# A nanobody against a Methylobacterium DUF6894 protein

A phenylalanine on one of the target's strands offers its aromatic ring to the binder, with charged loops and a helix nearby. The target is a DUF6894 domain-containing protein from Methylobacterium, and the binder is a nanobody, numbered sequentially along its chain.

Target sequence: MPRYFFDTNDGLDFRDHIGCEFRDQAALRRGALKAITGLLAAGSEKCDSYSVVLQVRDEQDETIFVIRSVCQIDIQDKF

Starting nanobody: QVQLQESGGGLVQPGGSLRLSCAASGSTSLIMIMGWYRQAPGKQRELVAAIYSYGSTTYADSVKGRFTISRDNAKNTVYLQMNSLKPEDTAVYYCTAALKGYEPDYWGQGTQVTVSS

In silico complex, binder last:
């Protein structure tokens, strides 16, 4: 199965040297979405604004797609 | 701020099985990757298996089909089931955790696995 790498940036760059195998593009897309949503949730626990970019790269070092995400928590006056 | 405690190492005959356990404590909610590295005498540490918080797993080619990593989220514990053990699996096995990157931020003290007749 092809191997793909998830490079992430939340203000710091993290290059994926391990990678994971995915059967097809649908599985890859699901995996990338699960990864970035988990990172966004963890990062947002103590920050009202948090962003993370996830770049999917193949074994030839070519970018396949990029997911950009932001979570912004707007606290209301009485909270 | 993460502490890792391995257990389950020991002496086993070729073809045998062992299960390693690693309990994580402290600030465990931020761990992206838990995994196992091993180091044989005179060799560099190498990745054996890793499990991601989002469910993906990866294995070194030398252990695929023989080793299985799994996680018990309720106990913050990962397991390495090692089947069909060979003498070349002899090493100190280290539990590891990585928070946001792919290089381990935390290492356990290691547990010895010895495979010999």
């Amino acid at each position: 199965m092809p191997r793909y790498f998830f490079d992430t940036n939340d203000g710091l760059d993290f290059r994926d040297h391990i990678g994971c195998e995915f059967r097809d593009q649908a599985a890859l897309r699901r995996g990338a979405l699960k990864a970035i949503t988990g990172l966004l949730a963890a990062g947002s626990e103590k920050c009202d604004s948090y962003s993370v970019v996830l770049q999917v790269r193949d074994e030839q070092d070519e970018t396949i797609f990029v997911i950009r995400s932001v979570c912004q928590i707007d606290i209301q006056d009485k909270f | 701020q993460v502490q890792l405690q391995e257990s389950g190492g020991g002496l086993v005959q070729p073809g045998g099985s062992l299960r390693l356990s690693c309990a994580a404590s402290g600030s465990t909610s931020l761990i992206m990757i838990m995994g196992w590295y091993r180091q044989a005498p005179g060799k560099q540490r190498e990745l054996v298996a890793a499990i991601y918080s989002y469910g993906s797993t990866t294995y070194a080619d030398s252990v695929k089909g023989r080793f299985t990593i799994s996680r018990d989220n309720a106990k913050n514990t990962v397991y390495l089931q090692m089947n069909s053990l060979k003498p070349e699996d002899t090493a100190v096995y280290y539990c590891t955790a990585a928070l946001k990157g792919y290089e381990p931020d935390y290492w356990g003290q290691g547990t010895q696995v010895t495979v010999s007749s």

Every structure here is predicted, and every verdict on binding is computed from those models, not measured. All substitutions are in the binder. Each variant is built from and compared with the reference, the best design up to that point.

## The CDR2 tyrosines and CDR3

Q: Tyr54, in the binder's CDR2, rests against Lys34 and Ala35 of the target helix. Would Y54R likely compromise the hold of the binder on the target?

A: Yes, the predicted hold is far weaker, and the model finds no reliable binding position. Arginine probably fits poorly because it replaces a flat ring with a flexible, positive side chain beside the target's positive Lys34.

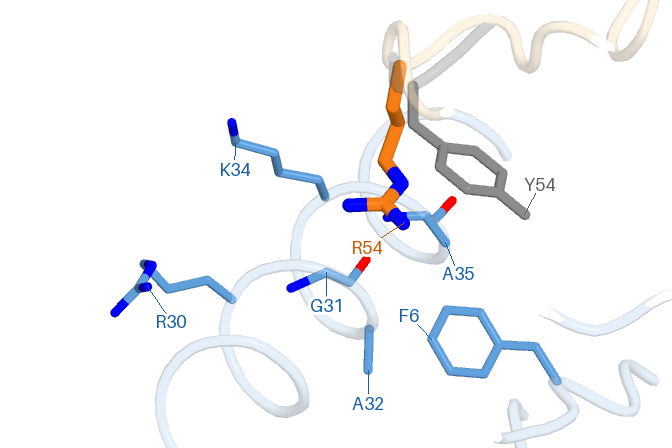
Y54R overlaid on the reference pose near target Phe6, Lys34 and Ala35, with the old side chain gray, the new one orange and target residues blue. In every panel, a dashed line is a polar contact in that particular model; the discussion ignores those that don't recur across predictions.

Q: Binder Tyr54 meets the helix, while Glu103 in CDR3 lies against target His17. Does combining Y54I and E103Q damage the interface?

A: Yes, predicted binding suffers badly, and the docking becomes uncertain. Isoleucine is hydrophobic but lacks the ring's reach, and glutamine removes a charge beside His17. Either could be responsible.

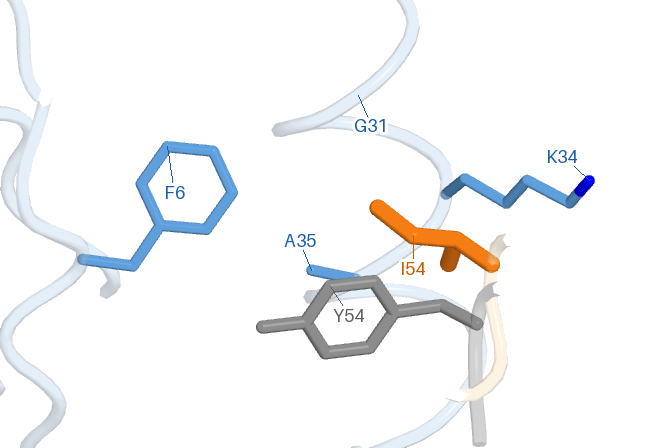
Y54I with target Phe6, Gly31, Lys34 and Ala35.

Q: Binder Tyr52 touches target Cys20, and Tyr54 touches Lys34 and Ala35. Do Y52M and Y54F together confer improved recognition of the target?

A: No, predicted recognition is much worse, with no dependable arrangement of the pair. Both hydroxyls are gone, along with the ring at 52, so this variant cannot show whether phenylalanine alone would serve at 54.

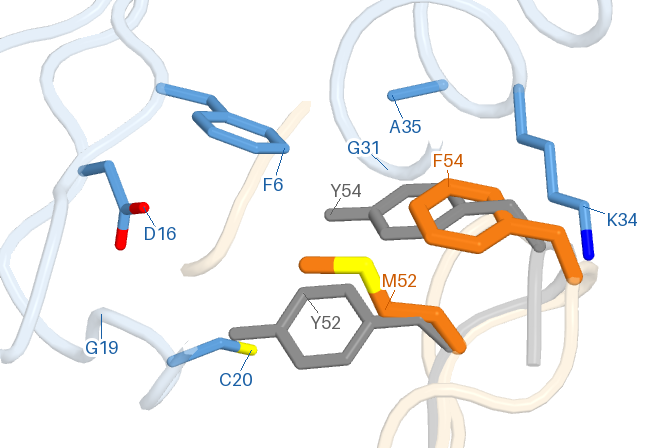
Y52M and Y54F overlaid on the reference pose, with target Asp16, Cys20, Lys34 and Ala35.

Q: Y52V changes only the tyrosine that covers target Cys20. Is this variant expected to retain less affinity than the reference?

A: Yes, far less, and the model cannot place it with confidence. Valine is probably too short to span the same surface, and its side chain cannot form hydrogen bonds.

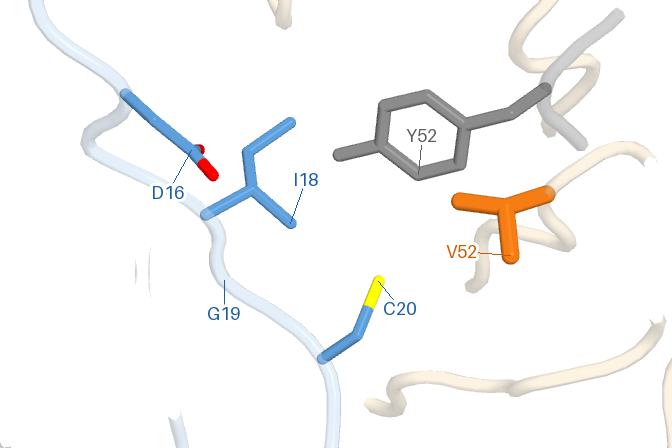
Y52V with target Asp16, Ile18, Gly19 and Cys20.

Q: Binder Tyr52 and Glu103 contact target Cys20 and His17, respectively. Would Y52T with E103L likely loosen the binder's hold?

A: Yes, the modelled hold weakens greatly, and no clear docking emerges. Threonine keeps a hydroxyl but holds it much closer to the backbone, while leucine removes a polar partner for His17. Their effects cannot be separated.

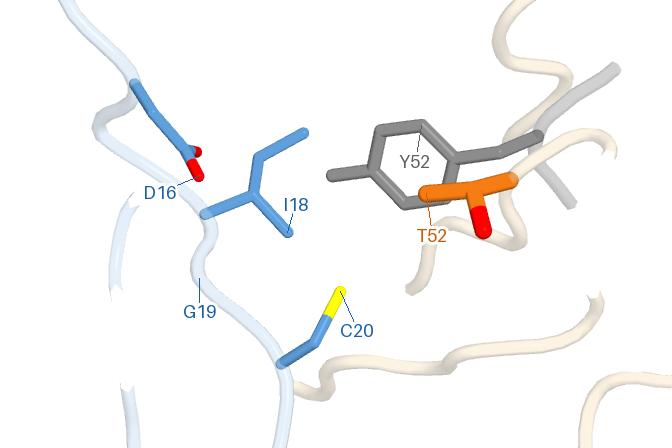
Y52T with target Asp16, Ile18, Gly19 and Cys20.

Q: Binder Tyr54 lies on the helix, and Gly101 in CDR3 just grazes target Phe14. Can you tell whether Y54R plus G101E damages the interface?

A: Yes, binding likely suffers severely, and the binder's position is unresolved. Y54R already causes a large predicted loss alone, so this shows only that glutamate at 101 does not rescue it.

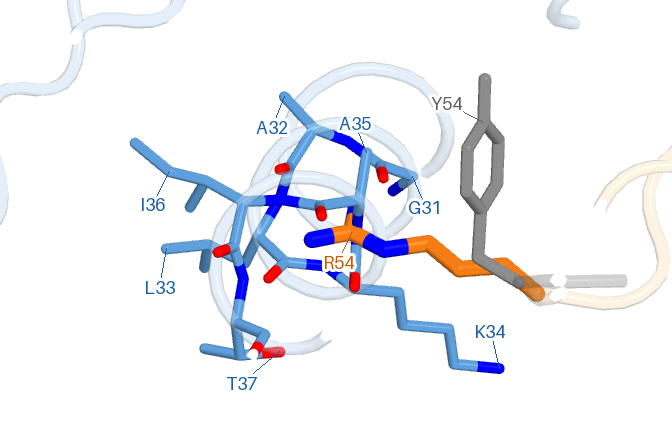
Y54R overlaid on the reference pose beside target residues Gly31 to Thr37.

Q: Y54P puts proline where the binder's tyrosine meets target Lys34 and Ala35. Does it improve recognition?

A: No, computed recognition falls sharply, leaving no trustworthy complex. Proline's small ring probably cannot cover the helix as tyrosine does, and it may also distort the CDR2 turn.

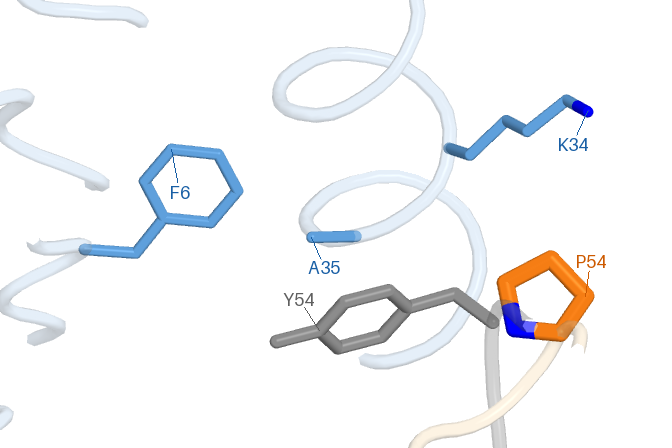
Y54P overlaid on the reference pose, with target Phe6, Lys34 and Ala35.

## Polar contacts and the CDR2 face

Q: Binder Lys100 forms a salt bridge with target Asp10 and leans on Phe14. Does the K100W variant retain less predicted affinity than the reference?

A: Yes, much less, and its placement is unreliable. Tryptophan might seem a natural partner for Phe14, but it gives up the salt bridge and may be too bulky. Lysine offers both a charged tip and a nonpolar stem.

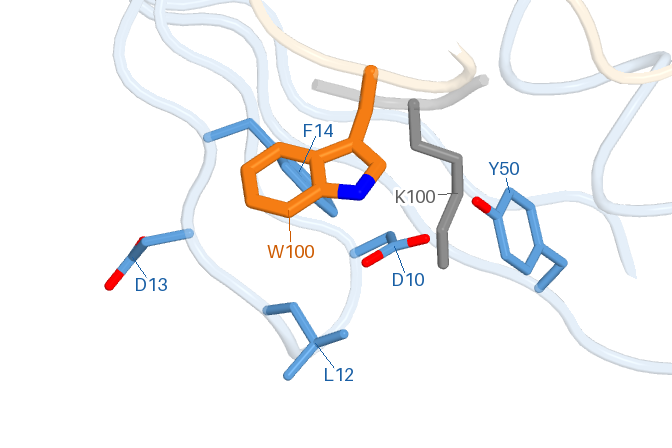
K100W overlaid on the reference pose, with target Asp10, Leu12 and Phe14.

Q: Y52K replaces the ring against target Cys20 with a long, charged chain. Would it likely compromise the hold?

A: Yes, the predicted hold is far poorer, with no settled binding mode. Lysine has the length that valine lacks, yet it fares badly too, suggesting that the ring's shape or its hydroxyl matters.

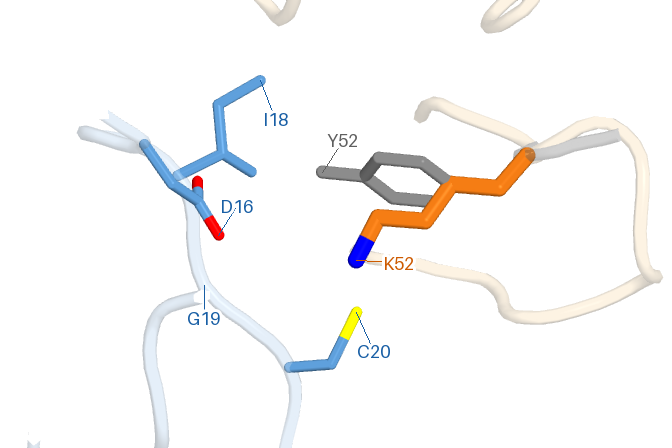
Y52K overlaid on the reference pose, with target Asp16, Ile18, Gly19 and Cys20.

Q: Binder Thr58 hydrogen-bonds to target Arg3 and touches Ile18. Does T58D damage the interface?

A: Yes, modelled binding suffers heavily, and the complex is poorly defined. Aspartate could in principle pair with Arg3, but it lacks threonine's methyl group and may be costly to bury beside Ile18.

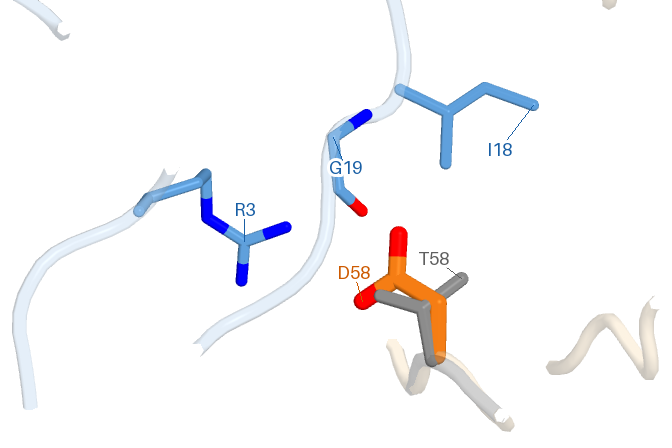
T58D overlaid on the reference pose, with target Arg3, Ile18 and Gly19.

Q: Y54H offers a different aromatic ring where tyrosine contacts target Lys34 and Ala35. Does it confer improved recognition?

A: No, predicted recognition worsens, though less steeply than with the other substitutions here so far. The docking is again uncertain. Histidine may preserve some flat contact while being too small and polar to replace tyrosine.

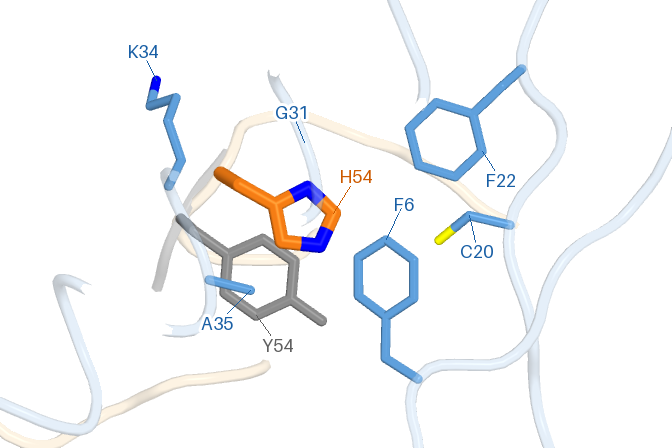
Y54H with target Phe6, Phe22, Lys34 and Ala35.

## CDR1 and the loops beside it

Q: Ser29, in the binder's CDR1, makes no lasting contact with the target. Is the S29P variant expected to retain less affinity than the reference?

A: No, its predicted affinity is far higher, and it becomes the reference. Pro29 makes no lasting contact either, but the binder shifts: its Met32 and Ile33 now meet target Phe14, and Ile33 also reaches Ile18.

Binder Lys64 loses its unfavorable proximity to target Arg3, Tyr54 leaves Lys34, and Tyr102 gives up a hydrogen bond to the Phe6 backbone. Proline plausibly acts indirectly, restricting CDR1 to a shape that presents its hydrophobic residues better.

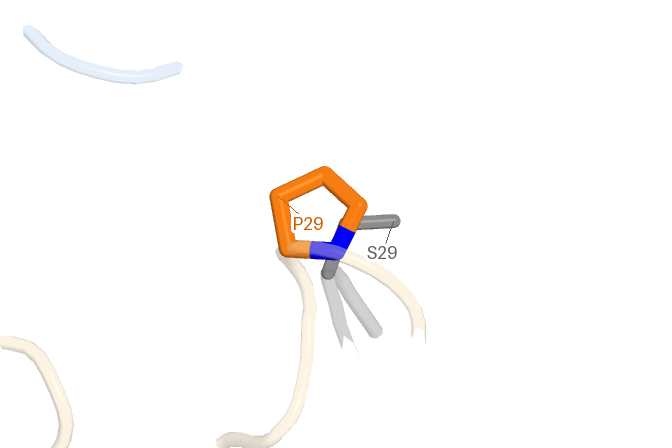
S29P with the old binder overlaid on the new pose, and no target residue close enough to be drawn.

Q: In this reference, binder Tyr54 contacts target Ala35 and Leu39, and Tyr102 lies along Arg15. Would Y54H with Y102E likely compromise the hold?

A: Yes, the computed hold drops steeply, and no convincing docking remains. Glutamate could attract Arg15, but the variant loses two large rings. Y54H was already unfavorable in the earlier pose, so the share due to Y102E is unknown.

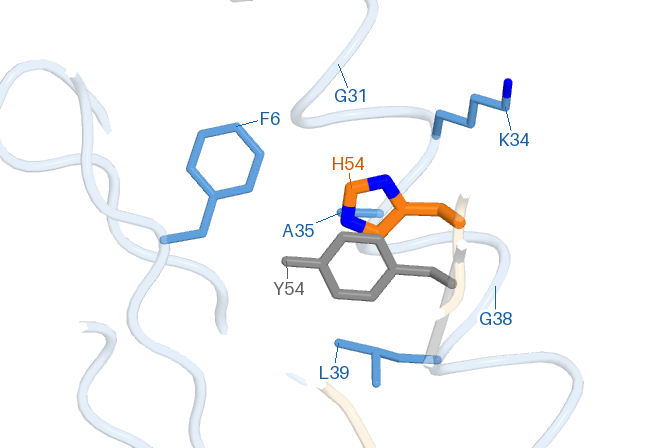
Y54H with target Phe6, Lys34, Ala35 and Leu39.

Q: Binder Gly101 now hydrogen-bonds through its backbone to target His17. Can you tell whether G101W damages the interface?

A: Yes, binding likely suffers greatly, and the model cannot settle on a position. Glycine probably lets CDR3 bend and approach the target closely, which a large side chain would obstruct.

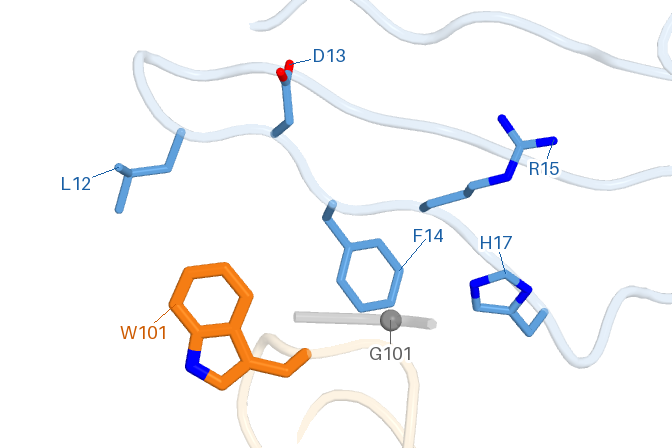
G101W with target Asp13, Phe14, Arg15 and His17.

Q: Ala98, in the binder's CDR3, only brushes target Phe14 and His17. Does A98S confer improved recognition?

A: Yes, predicted recognition improves, and this variant, which keeps Pro29, becomes the reference. Ser98 sits against Phe14 and hydrogen-bonds to His17, while binder Tyr102 gains a backbone hydrogen bond with target Arg15. The hydroxyl seems to add a polar contact without crowding the site.

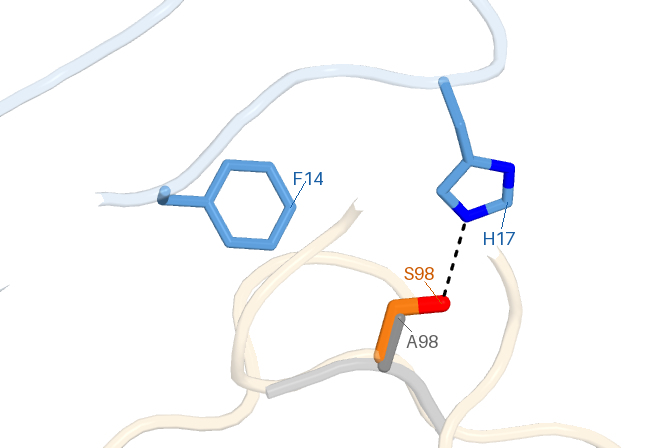
A98S with target Phe14 and His17.

## CDR2 against the helix

Q: Binder Tyr54 still covers target Ala35 and Leu39. Does the Y54S variant retain less predicted affinity than the reference?

A: Yes, far less, and its binding position is unclear. Serine keeps a hydroxyl but probably leaves the hydrophobic helix surface uncovered.

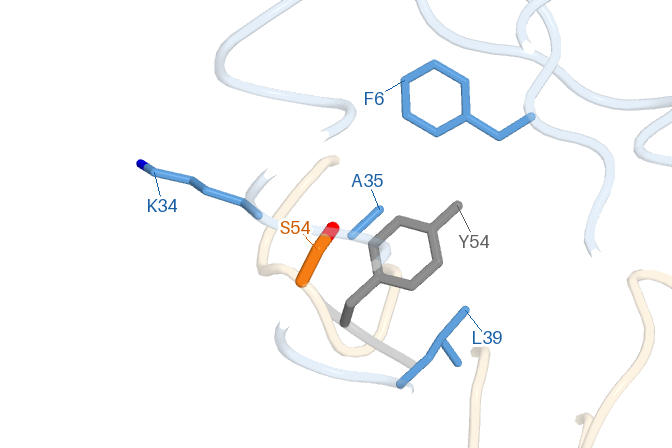
Y54S with target Phe6, Lys34, Ala35 and Leu39.

Q: Ser56 in the binder's CDR2 lightly touches target Cys20 and Lys34, while Asp105 in CDR3 has no persistent contact. Would S56L with D105P likely compromise the hold?

A: Unlikely; the hold is predicted to tighten, and both substitutions enter the reference. Leu56 nestles against target Phe6, Gly31 and Lys34, while Pro105 stays out of regular contact. Binder Thr58 moves from target Ile18 to Cys20, and Lys100 regains its salt bridge with Asp10 and touches Leu12. Binder Ala50 leaves Ile18, and Ser98 loses its hydrogen bond to His17.

Leucine may fill a hydrophobic gap, and proline may steady CDR3. Neither is tested alone, so the gain belongs to the pair.

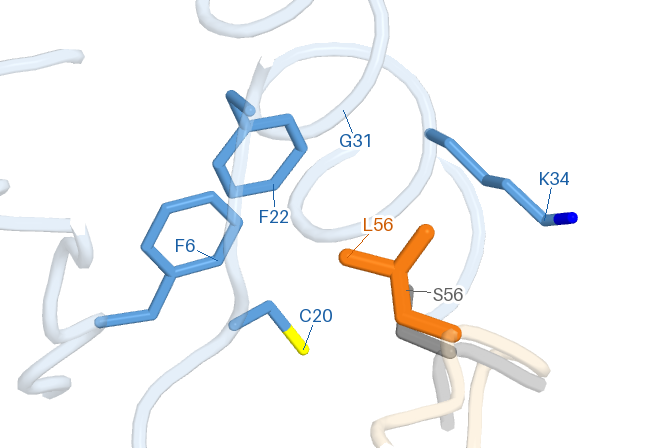
S56L with target Phe6, Cys20, Phe22, Gly31 and Lys34.

## The whole interface

The best design carries S29P, S56L, A98S and D105P. Its predicted binding is far better than that of the starting nanobody, and its interface is modelled with confidence.

Final sequence: QVQLQESGGGLVQPGGSLRLSCAASGSTPLIMIMGWYRQAPGKQRELVAAIYSYGLTTYADSVKGRFTISRDNAKNTVYLQMNSLKPEDTAVYYCTASLKGYEPPYWGQGTQVTVSS

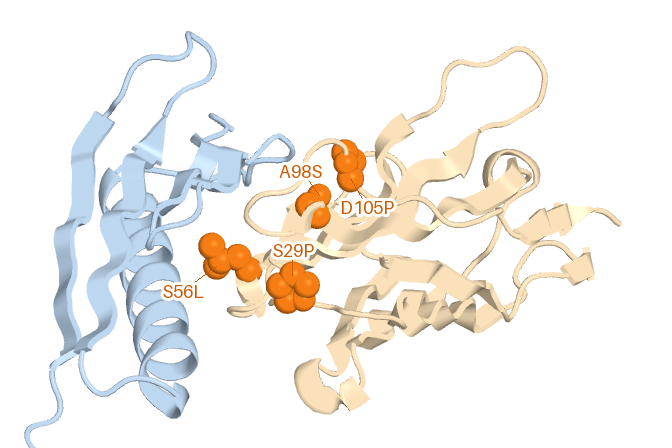
The final complex, with the target pale blue, the binder pale orange and side chains that differ from the start as orange spheres.

The predictions favor hydrophobic cover for target Phe14 and Ile18. Binder Met32, Ile33 and the small Ser98 gather around Phe14, while Ile33 and the framework residues Tyr37 and Leu47 meet Ile18. Proline at 29 appears to support this arrangement from outside the interface.

In CDR2, they favor keeping both tyrosines. Tyr52 lies over target Asp16 and Cys20 and hydrogen-bonds to Asp16 and the Gly19 backbone. Tyr54 covers target Phe6, Ala35 and Leu39. Beside it, a hydrophobic leucine at 56 is favored, at least together with Pro105.

The polar contacts call for matched partners: binder Thr58 with target Arg3, Lys64 with Glu21, Lys100 with Asp10, and Glu103 with His17. Glycine at 101 brings the binder's backbone against that of target Asp13. The roles of Lys64 and Glu103 rest on modelled contacts, since neither is changed alone.

The predictions argue against smaller or charged replacements for the CDR2 tyrosines, aspartate at 58, and tryptophan at 100 or 101. They favor keeping these contacts while adding modest packing and hydrogen bonds around them.